Design of a minibinder against a Clostridiaceae class I SAM-dependent methyltransferase

The starting design was an 87-residue minibinder set against a class I SAM-dependent methyltransferase from Clostridiaceae.

Target sequence: MSIIKEIVINMENEIFRGNLLDVGTDNYGIIYNIYKQYNEDSNLEYINGAEEKESIKEGYYDNCILLFSFSNIFFKKNRMNLIHEIYKYLKEGGNVYIWDIDKKIKETFNGKIKILLPEEKVKNISIKDLNVLKDSSIDTTIKLLDPYFEIKDLKSSDGVYYIKGKKKIDTNTKEDEKRKEEINESTISSH

Starting binder: GKLLIVESQGKKYENPVEDDEIELIRAQFEAYDLAVKELERRGLKVDDEEIEEITRKYTRKLKKKYDIDDERLYEFMEMAIEAFLSN

Co-folded model of the target and the binder:
């Protein structure tokens, strides 16, 4: 009997207009390739490495998307740093969207994900995560977002999660210094 | 596929695995337990960032015991996923 999860993600009604940042550490540019037609008069960018970071404009993007790419970042500290960078790249009122596996420490994940996209398009990805030391759960992700984003929507089902976060109004530029000190200590010893 | 059951720190964990993944999973659990013991011996608080790094160290040391090939270990434990944002 197969132990491979089969999961369907419905993005058929998700239209991301305006300047769009697709952060893909392993999402194969799915967002970039599907949504560029909705952004003919705006900028759409896909980044998956540090060398591309220097071309990214602060305060420029309407939406940022992490489609099954956030959990590829091993350390919570570096995931927190990415969230802070995304906060800086977004316009006031901008949004971050995260779809990812809801994997706690001491768990594995093995699943096939069918993504239903606008205009009856479908993309299939396979995810196998054997790193029992990595906690990429929705709970941990919410904690990483909280300093920078107001959670506007969230769903968790069948071992995957979705979060929509809205950029908080920045009343204090000292948030940059907090990212160096905020380590989420909650997870390793309990799992 | 199989369901691997491993006990760590007094709790049981169920992990769906293939036959060739068992040793990697077992090595990680043992490495975690060794890392916890190391921090306790040093009188230090278990911290998720430090425990991960120490556990990675022990997983490398347990490679021979669990017969984990170098390519799999590198791909899984050594790959610099964070090059994207390391500064």
């Amino acid at each position: 009997m197969s132990i491979i999860k089969e999961i369907v993600i419905n993005m058929e009604n998700e239209i991301f207009r305006g300047n769009l940042l697709d952060v893909g550490t392993d999402n194969y540019g799915i967002i970039y390739n599907i949504y560029k037609q909705y952004n003919e008069d705006s900028n759409l960018e896909y980044i998956n490495g540090a060398e591309e970071k220097e071309s990214i404009k602060e305060g420029y993007y309407d939406n940022c998307i992490l489609l099954f790419s956030f959990s590829n970042i091993f350390f919570k500290k570096n995931r927190m740093n990415l969230i802070h960078e995304i906060y800086k790249y977004l316009k006031e009122g901008g949004n971050v969207y995260i779809w990812d596996i809801d994997k706690k420490i001491k768990e594995t994940f093995n699943g096939k994900i069918k993504i239903l996209l606008p205009e009856e398009k479908v993309k299939n990805i396979s995810i196998k995560d054997l790193n029992v030391l990595k906690d990429s759960s929705i709970d941990t992700t919410i904690k990483l977002l909280d300093p920078y984003f107001e959670i506007k929507d969230l769903k968790s089902s069948d071992g995957v999660y979705y979060i929509k976060g809205k950029k908080k109004i920045d009343t204090n530029t000292k948030e940059d210094e907090k990212r160096k000190e905020e380590i989420n200590e909650s997870t390793i010893s309990s799992h | 596929g199989k369901l691997l059951i491993v006990e760590s720190q007094g709790k049981k964990y169920e992990n769906p695995v293939e036959d060739d993944e068992i040793e990697l999973i077992r090595a990680q659990f043992e490495a975690y337990d060794l890392a916890v013991k190391e921090l306790e011996r040093r009188g230090l608080k278990v911290d998720d960032e430090e425990i991960e790094e120490i556990t990675r160290k022990y997983t490398r040391k347990l490679k021979k015991k669990y017969d984990i090939d170098d390519e799999r270990l590198y791909e899984f434990m050594e790959m610099a996923i964070e090059a994207f944002l390391s500064n």

All structures and binding effects described here were computed, not measured.

The binder sat mostly on target loops. Its first helix, from E21 to Y32, lay along target K128, L130, V132, L133 and K106, while its second strand reached target K106 and T108. Its second helix met target F74 through K77, and its C-terminal loop touched target N72, I73 and L82, among others.

Trial 1. Q28F+F29Y altered the first helix, where Q28 hydrogen-bonded to the backbone of target L130 and V132, and F29 rested against target K106 and V132. Predicted affinity turned out far lower. The variant could not be placed reliably. Phenylalanine cannot make glutamine's side-chain hydrogen bonds, a plausible cause, although F29Y may have contributed.

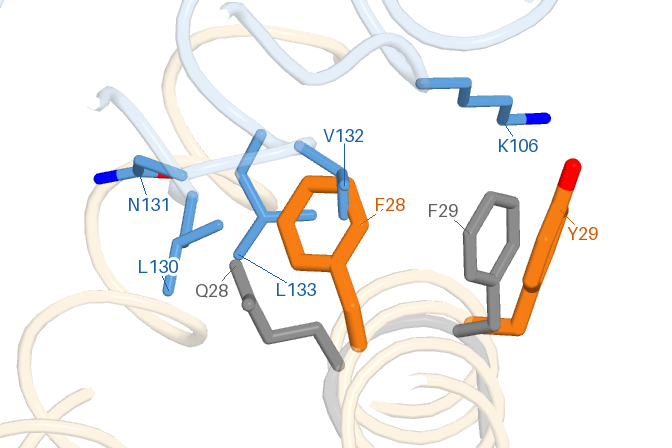
Q28F+F29Y laid onto the earlier pose near target K106, L130 and V132, with old side chains gray, new ones orange and target residues blue. Dashes in these pictures mark polar contacts in a single prediction; the text counts only contacts that most of the models share.

Trial 2. S8N+E82V changed a first-strand serine that grazed target K106 and a loop glutamate that touched target I73 and N78 and hydrogen-bonded to the F74 backbone. The computed verdict was impaired binding. No dependable pose emerged, but valine's lack of a polar side chain may have cost that hydrogen bond.

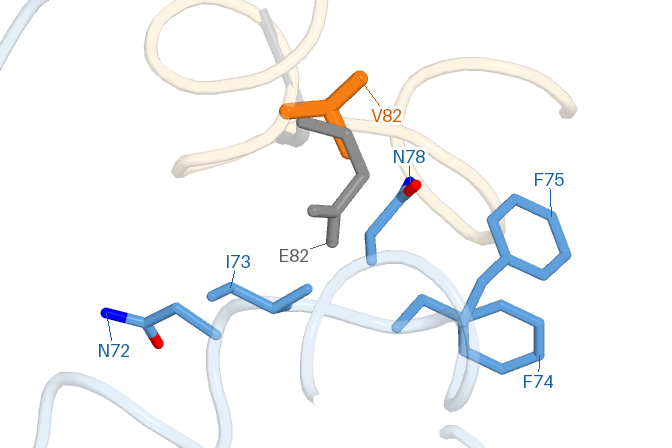
E82V beside target I73, F74 and N78.

Trial 3. Y13A+I81E replaced a second-strand tyrosine lying against target K106 and a loop isoleucine touching target N72 and I73. The bottom line was poorer predicted binding. The new contacts were too uncertain to read. Removing a ring and charging a hydrophobic position could each have weakened packing.

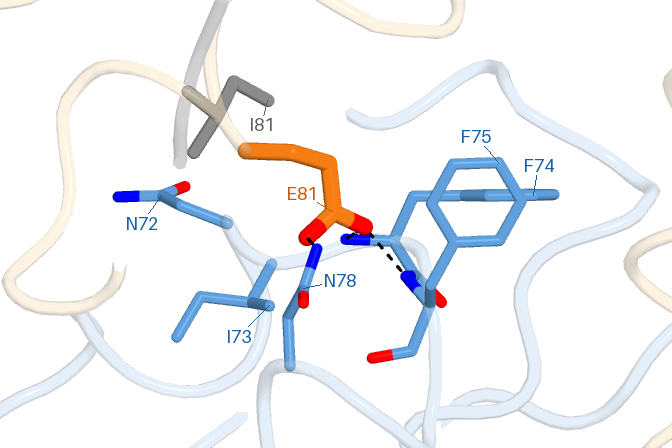
I81E beside target N72 and I73.

Trial 4. A80G+F84Y fell in the binder's C-terminal loop, where A80 had no steady contact and F84 nestled against target I47, G49 and L82. There was reason to expect stronger binding, and this variant became the incumbent. The pose shifted: neither new residue held a steady contact, binder L85 left target L82, and binder N15 gained a hydrogen bond to the backbone of target K106. A more flexible, more polar loop perhaps let the rest settle better, but the local contacts did not explain the gain.

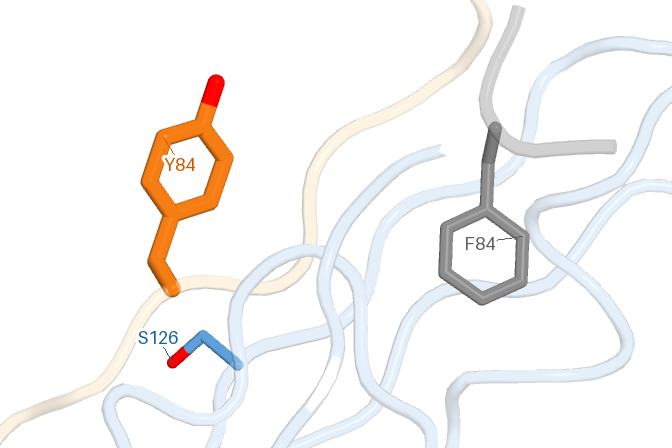
F84Y near target S126, with the old binder laid onto the new pose.

Trial 5. V17L+D48K enlarged a strand valine that brushed target I3 and reversed the charge of a second-helix aspartate salt-bridged to target K76. The pair was likely a setback. In a different pose, binder L17 met target L130, while binder K48 found no steady partner. Lysine would be expected to repel target K76, which may account for the decline.

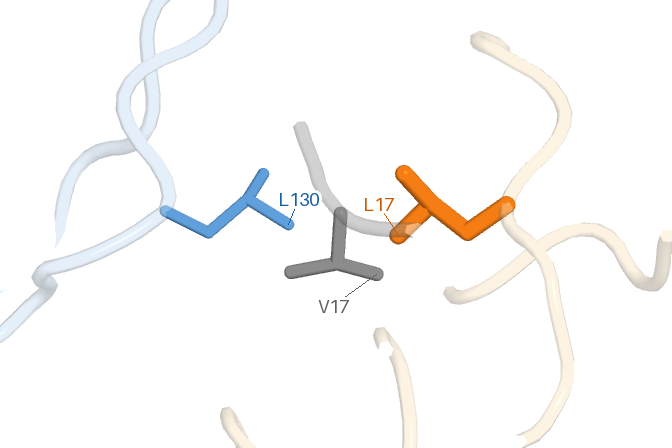
V17L beside target L130, with the old binder laid onto the new pose.

Trial 6. Y32L+L85F replaced a first-helix tyrosine touching target K106 and L133 and a loop leucine now without steady contact. Compared with the incumbent, it was predicted to reduce affinity. Binder L32 kept only target K106, while binder F85 reached target N27, Y28, I30 and I125. Other contacts formed too, but binder N15 lost its bond to target K106. The additions apparently did not make up for losses around the smaller side chain at position 32.

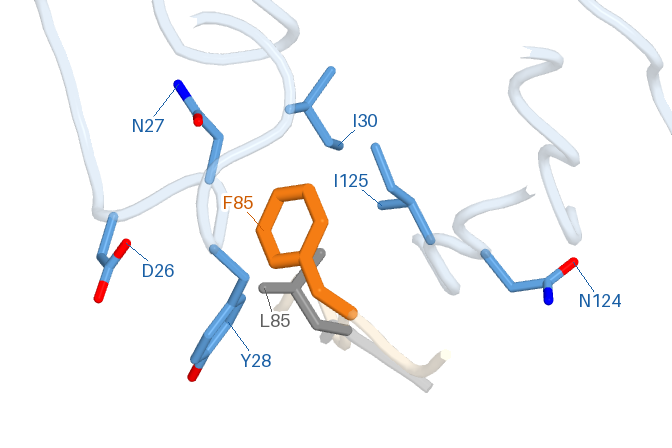
L85F among target N27, Y28, I30 and I125.

Trial 7. P16V+E21F changed a strand proline that touched target I3 and bonded through its backbone to target T108, and a first-helix glutamate that touched target L130 and salt-bridged to K128. Modelled affinity came out far lower. No trustworthy pose was found. Exchanging a charge partner for a bulky ring was a plausible cause, though not separable from P16V.

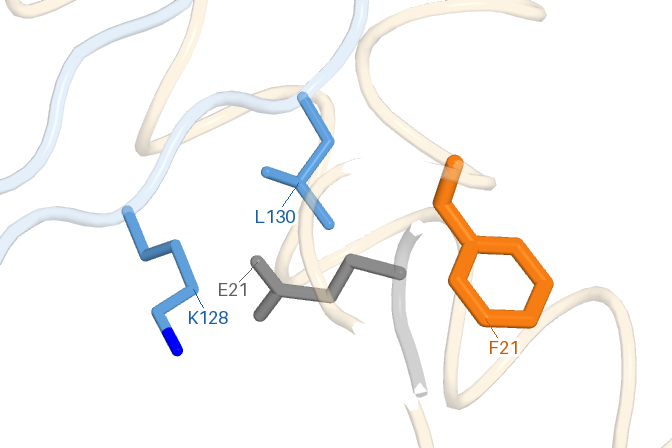
E21F laid onto the earlier pose beside target K128 and L130.

Trial 8. E21Q+E82L removed two binder charges, one paired with target K128 and the other now close to the like-charged target D26. The predicted verdict was impairment. The pose shifted, binder Q21 kept target L130 without the salt bridge, binder I25 lost L130, and binder L82 only skimmed target N72. Losing the attraction may have outweighed any relief from repulsion.

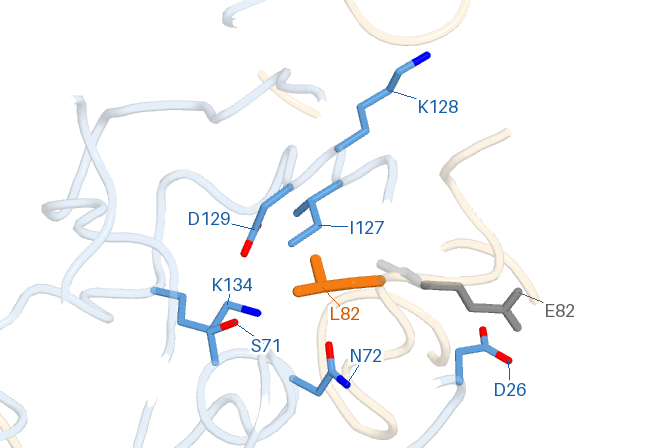
E82L near target D26 and N72.

Trial 9. E49Q+F76W changed a second-helix glutamate at the fringe of target K77 and a third-helix phenylalanine against target L130 and N131. On balance, computed binding was unaffected, and the incumbent stayed. Binder Q49 remained marginal, while W76 gave up target L130 and added a backbone hydrogen bond to target N131. Binder M77 replaced binder R56 against target F74, so gains and losses may have cancelled.

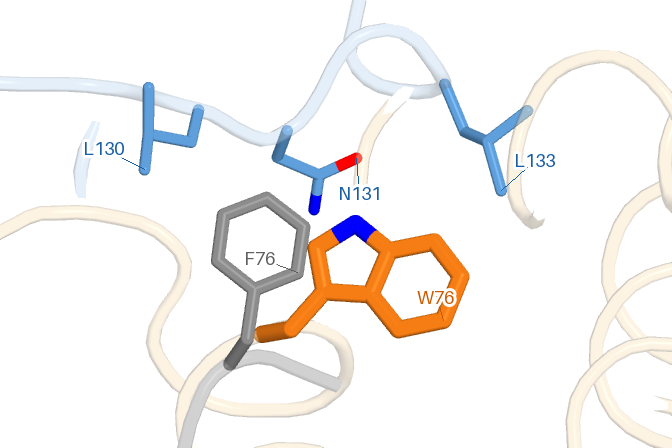
F76W beside target L130, N131 and L133.

Trial 10. Y13F+L24P removed the hydroxyl from the tyrosine on target K106 and replaced a first-helix leucine resting on target L130. Weaker binding was to be expected. The binder took a different pose, with F13 on target T108 and V132 and with P24 lacking steady contact. Proline has no backbone amide hydrogen, so it may have disturbed the helix as well as removing hydrophobic packing.

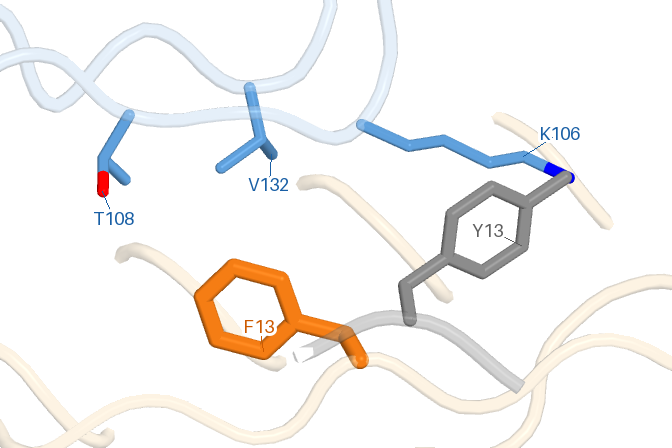
Y13F near target K106, T108 and V132.

Trial 11. F29D+T55F replaced the ring against target K106 and V132 and a second-helix threonine touching target L133. The pair was likely a wash and was not kept. In a different pose, binder D29 salt-bridged to target K106 and still touched V132, while binder F55 had no steady partner. Charge pairing may have compensated for lost packing.

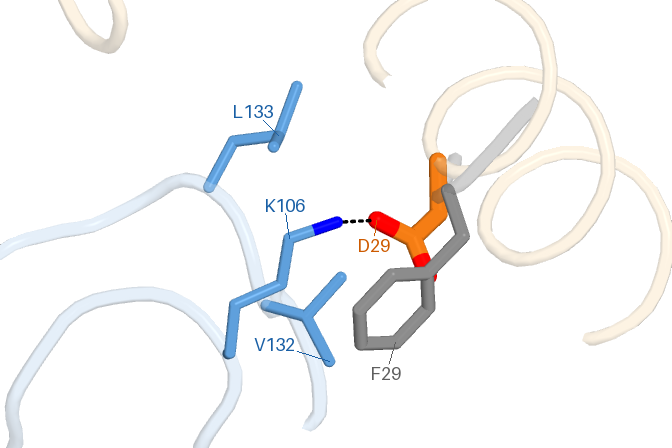
F29D beside target K106 and V132.

Trial 12. E21N+Y84F changed the glutamate paired with target K128 and reverted the loop tyrosine, which had no steady contact. Against the incumbent, it was predicted to reduce affinity. Binder N21 touched only target L130, and F84 made no lasting contact. Binder E18 took up a salt bridge with target K128, possibly an inadequate substitute, although the reversion could also have mattered.

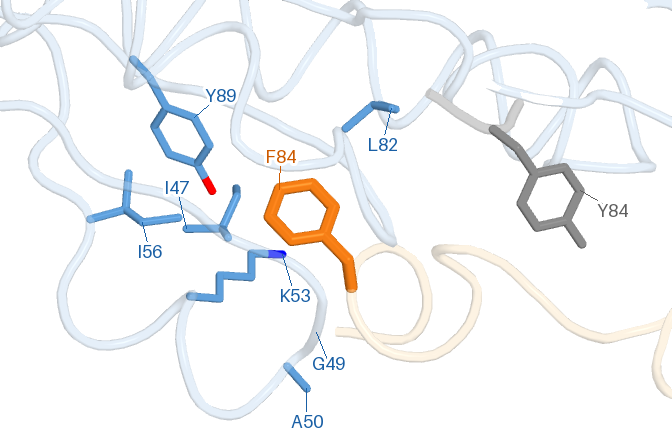
Y84F with target I47, G49 and L82, the old binder laid onto the new pose.

Trial 13. P16I+E52D replaced the proline at target I3 and T108 and shortened a second-helix glutamate lying on target F75. Predicted affinity turned out about the same, and the incumbent stood. Binder I16 merely brushed target T108, while binder D52 kept target F75. This suggested that the proline's contacts were dispensable, pointing toward E21F in trial 7.

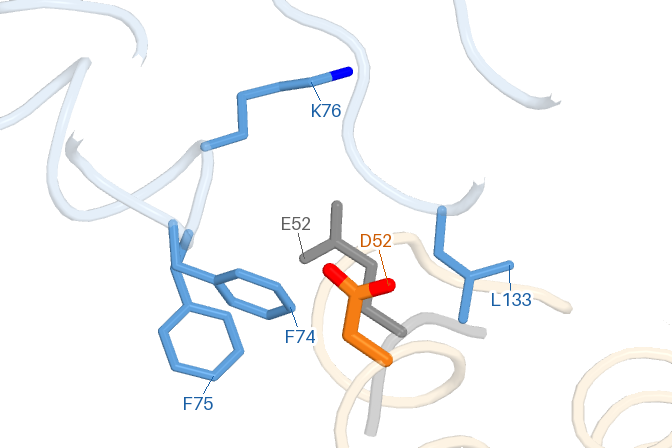
E52D beside target F75 and K76.

Trial 14. N15V+T55S changed a strand asparagine hydrogen-bonded to the backbone of target K106 and T108, and the threonine on target L133. The computed verdict was a large improvement, making this the incumbent. Binder V15 only grazed those target residues, and S55 kept target L133. Binder Y32 gained target I105, and binder E52 gained packing and a hydrogen bond at target K76, though some packing on target K128 and V132 was lost. Valine's preference for strands, or a closer fit allowed by the smaller serine, may have helped; neither change was tested alone.

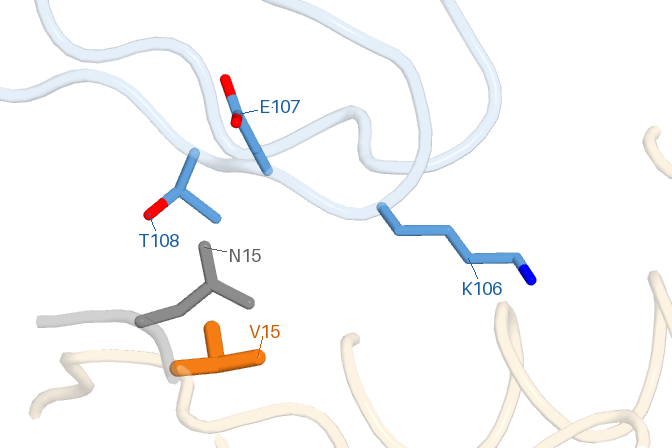
N15V beside target K106, E107 and T108.

Trial 15. Q28L+Y32D replaced the glutamine bonded to the backbone of target L130 and V132 and the tyrosine against target I105, K106 and L133. The bottom line was far poorer predicted binding. No reliable placement emerged. Leucine cannot supply those hydrogen bonds, and aspartate offers little to hydrophobic neighbours, so either change could have been costly.

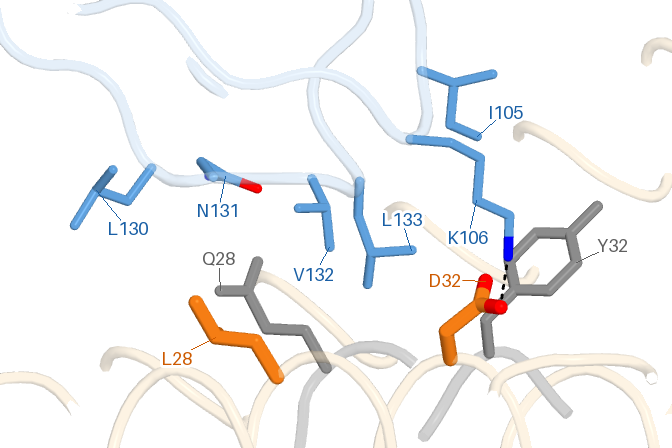
Q28L+Y32D among target I105, K106, L130, V132 and L133.

Trial 16. M79L+G80A changed two binder loop residues in light contact with target N72, the methionine also skimming target I73, F74 and N78. Binding was expected to be neither stronger nor weaker, so the incumbent remained. In a shifted pose, both new residues met target L133, and L79 also met target F74 and F75. Binder D48 lost its salt bridge to target K76, perhaps offsetting the added packing.

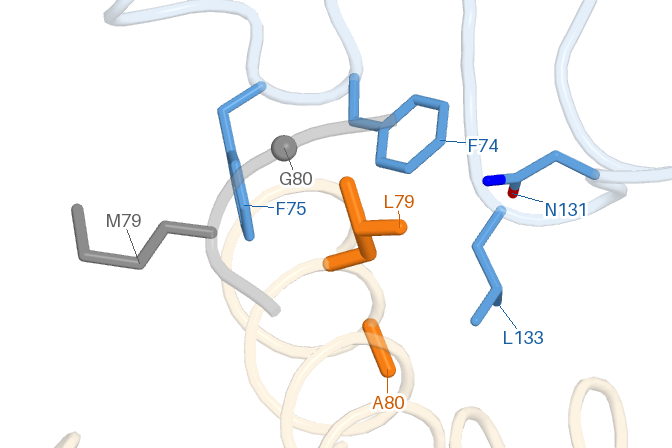
M79L+G80A near target F74, F75 and L133, with the old binder laid onto the new pose.

The best design came from trial 14. It carried N15V+T55S+A80G+F84Y, had a confidently modelled interface, and was predicted to bind far better than the start.

Final binder: GKLLIVESQGKKYEVPVEDDEIELIRAQFEAYDLAVKELERRGLKVDDEEIEEISRKYTRKLKKKYDIDDERLYEFMEMGIEAYLSN

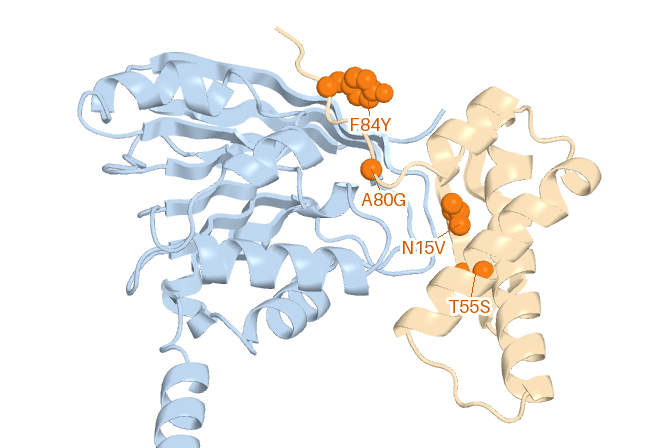
The final complex, with the target pale blue, the binder pale orange and side chains that differ from the start as orange spheres.

The predictions favored a first helix fitted to the target stretch from K128 to L133. That meant an acid at binder position 21 for target K128, leucine at 24 for target L130, glutamine at 28 for the target backbone, and an aromatic ring at 32 for target I105, K106 and L133. Target K106 also met binder Y13 and accepted either phenylalanine or, in another pose, aspartate at binder position 29. On the second helix, the favored design set acidic D48 and E52 against target K76, and R56 against target F74 and F75. Binder V15 with S55, and G80 with Y84, were favored as pairs.

The predictions argued against removing the charge at binder position 21, reversing it at 48, making 28 hydrophobic, losing the ring at 32 or putting proline in the first helix, though each inference rested on paired changes. Extra contacts from the C-terminal loop did not reliably improve predicted binding.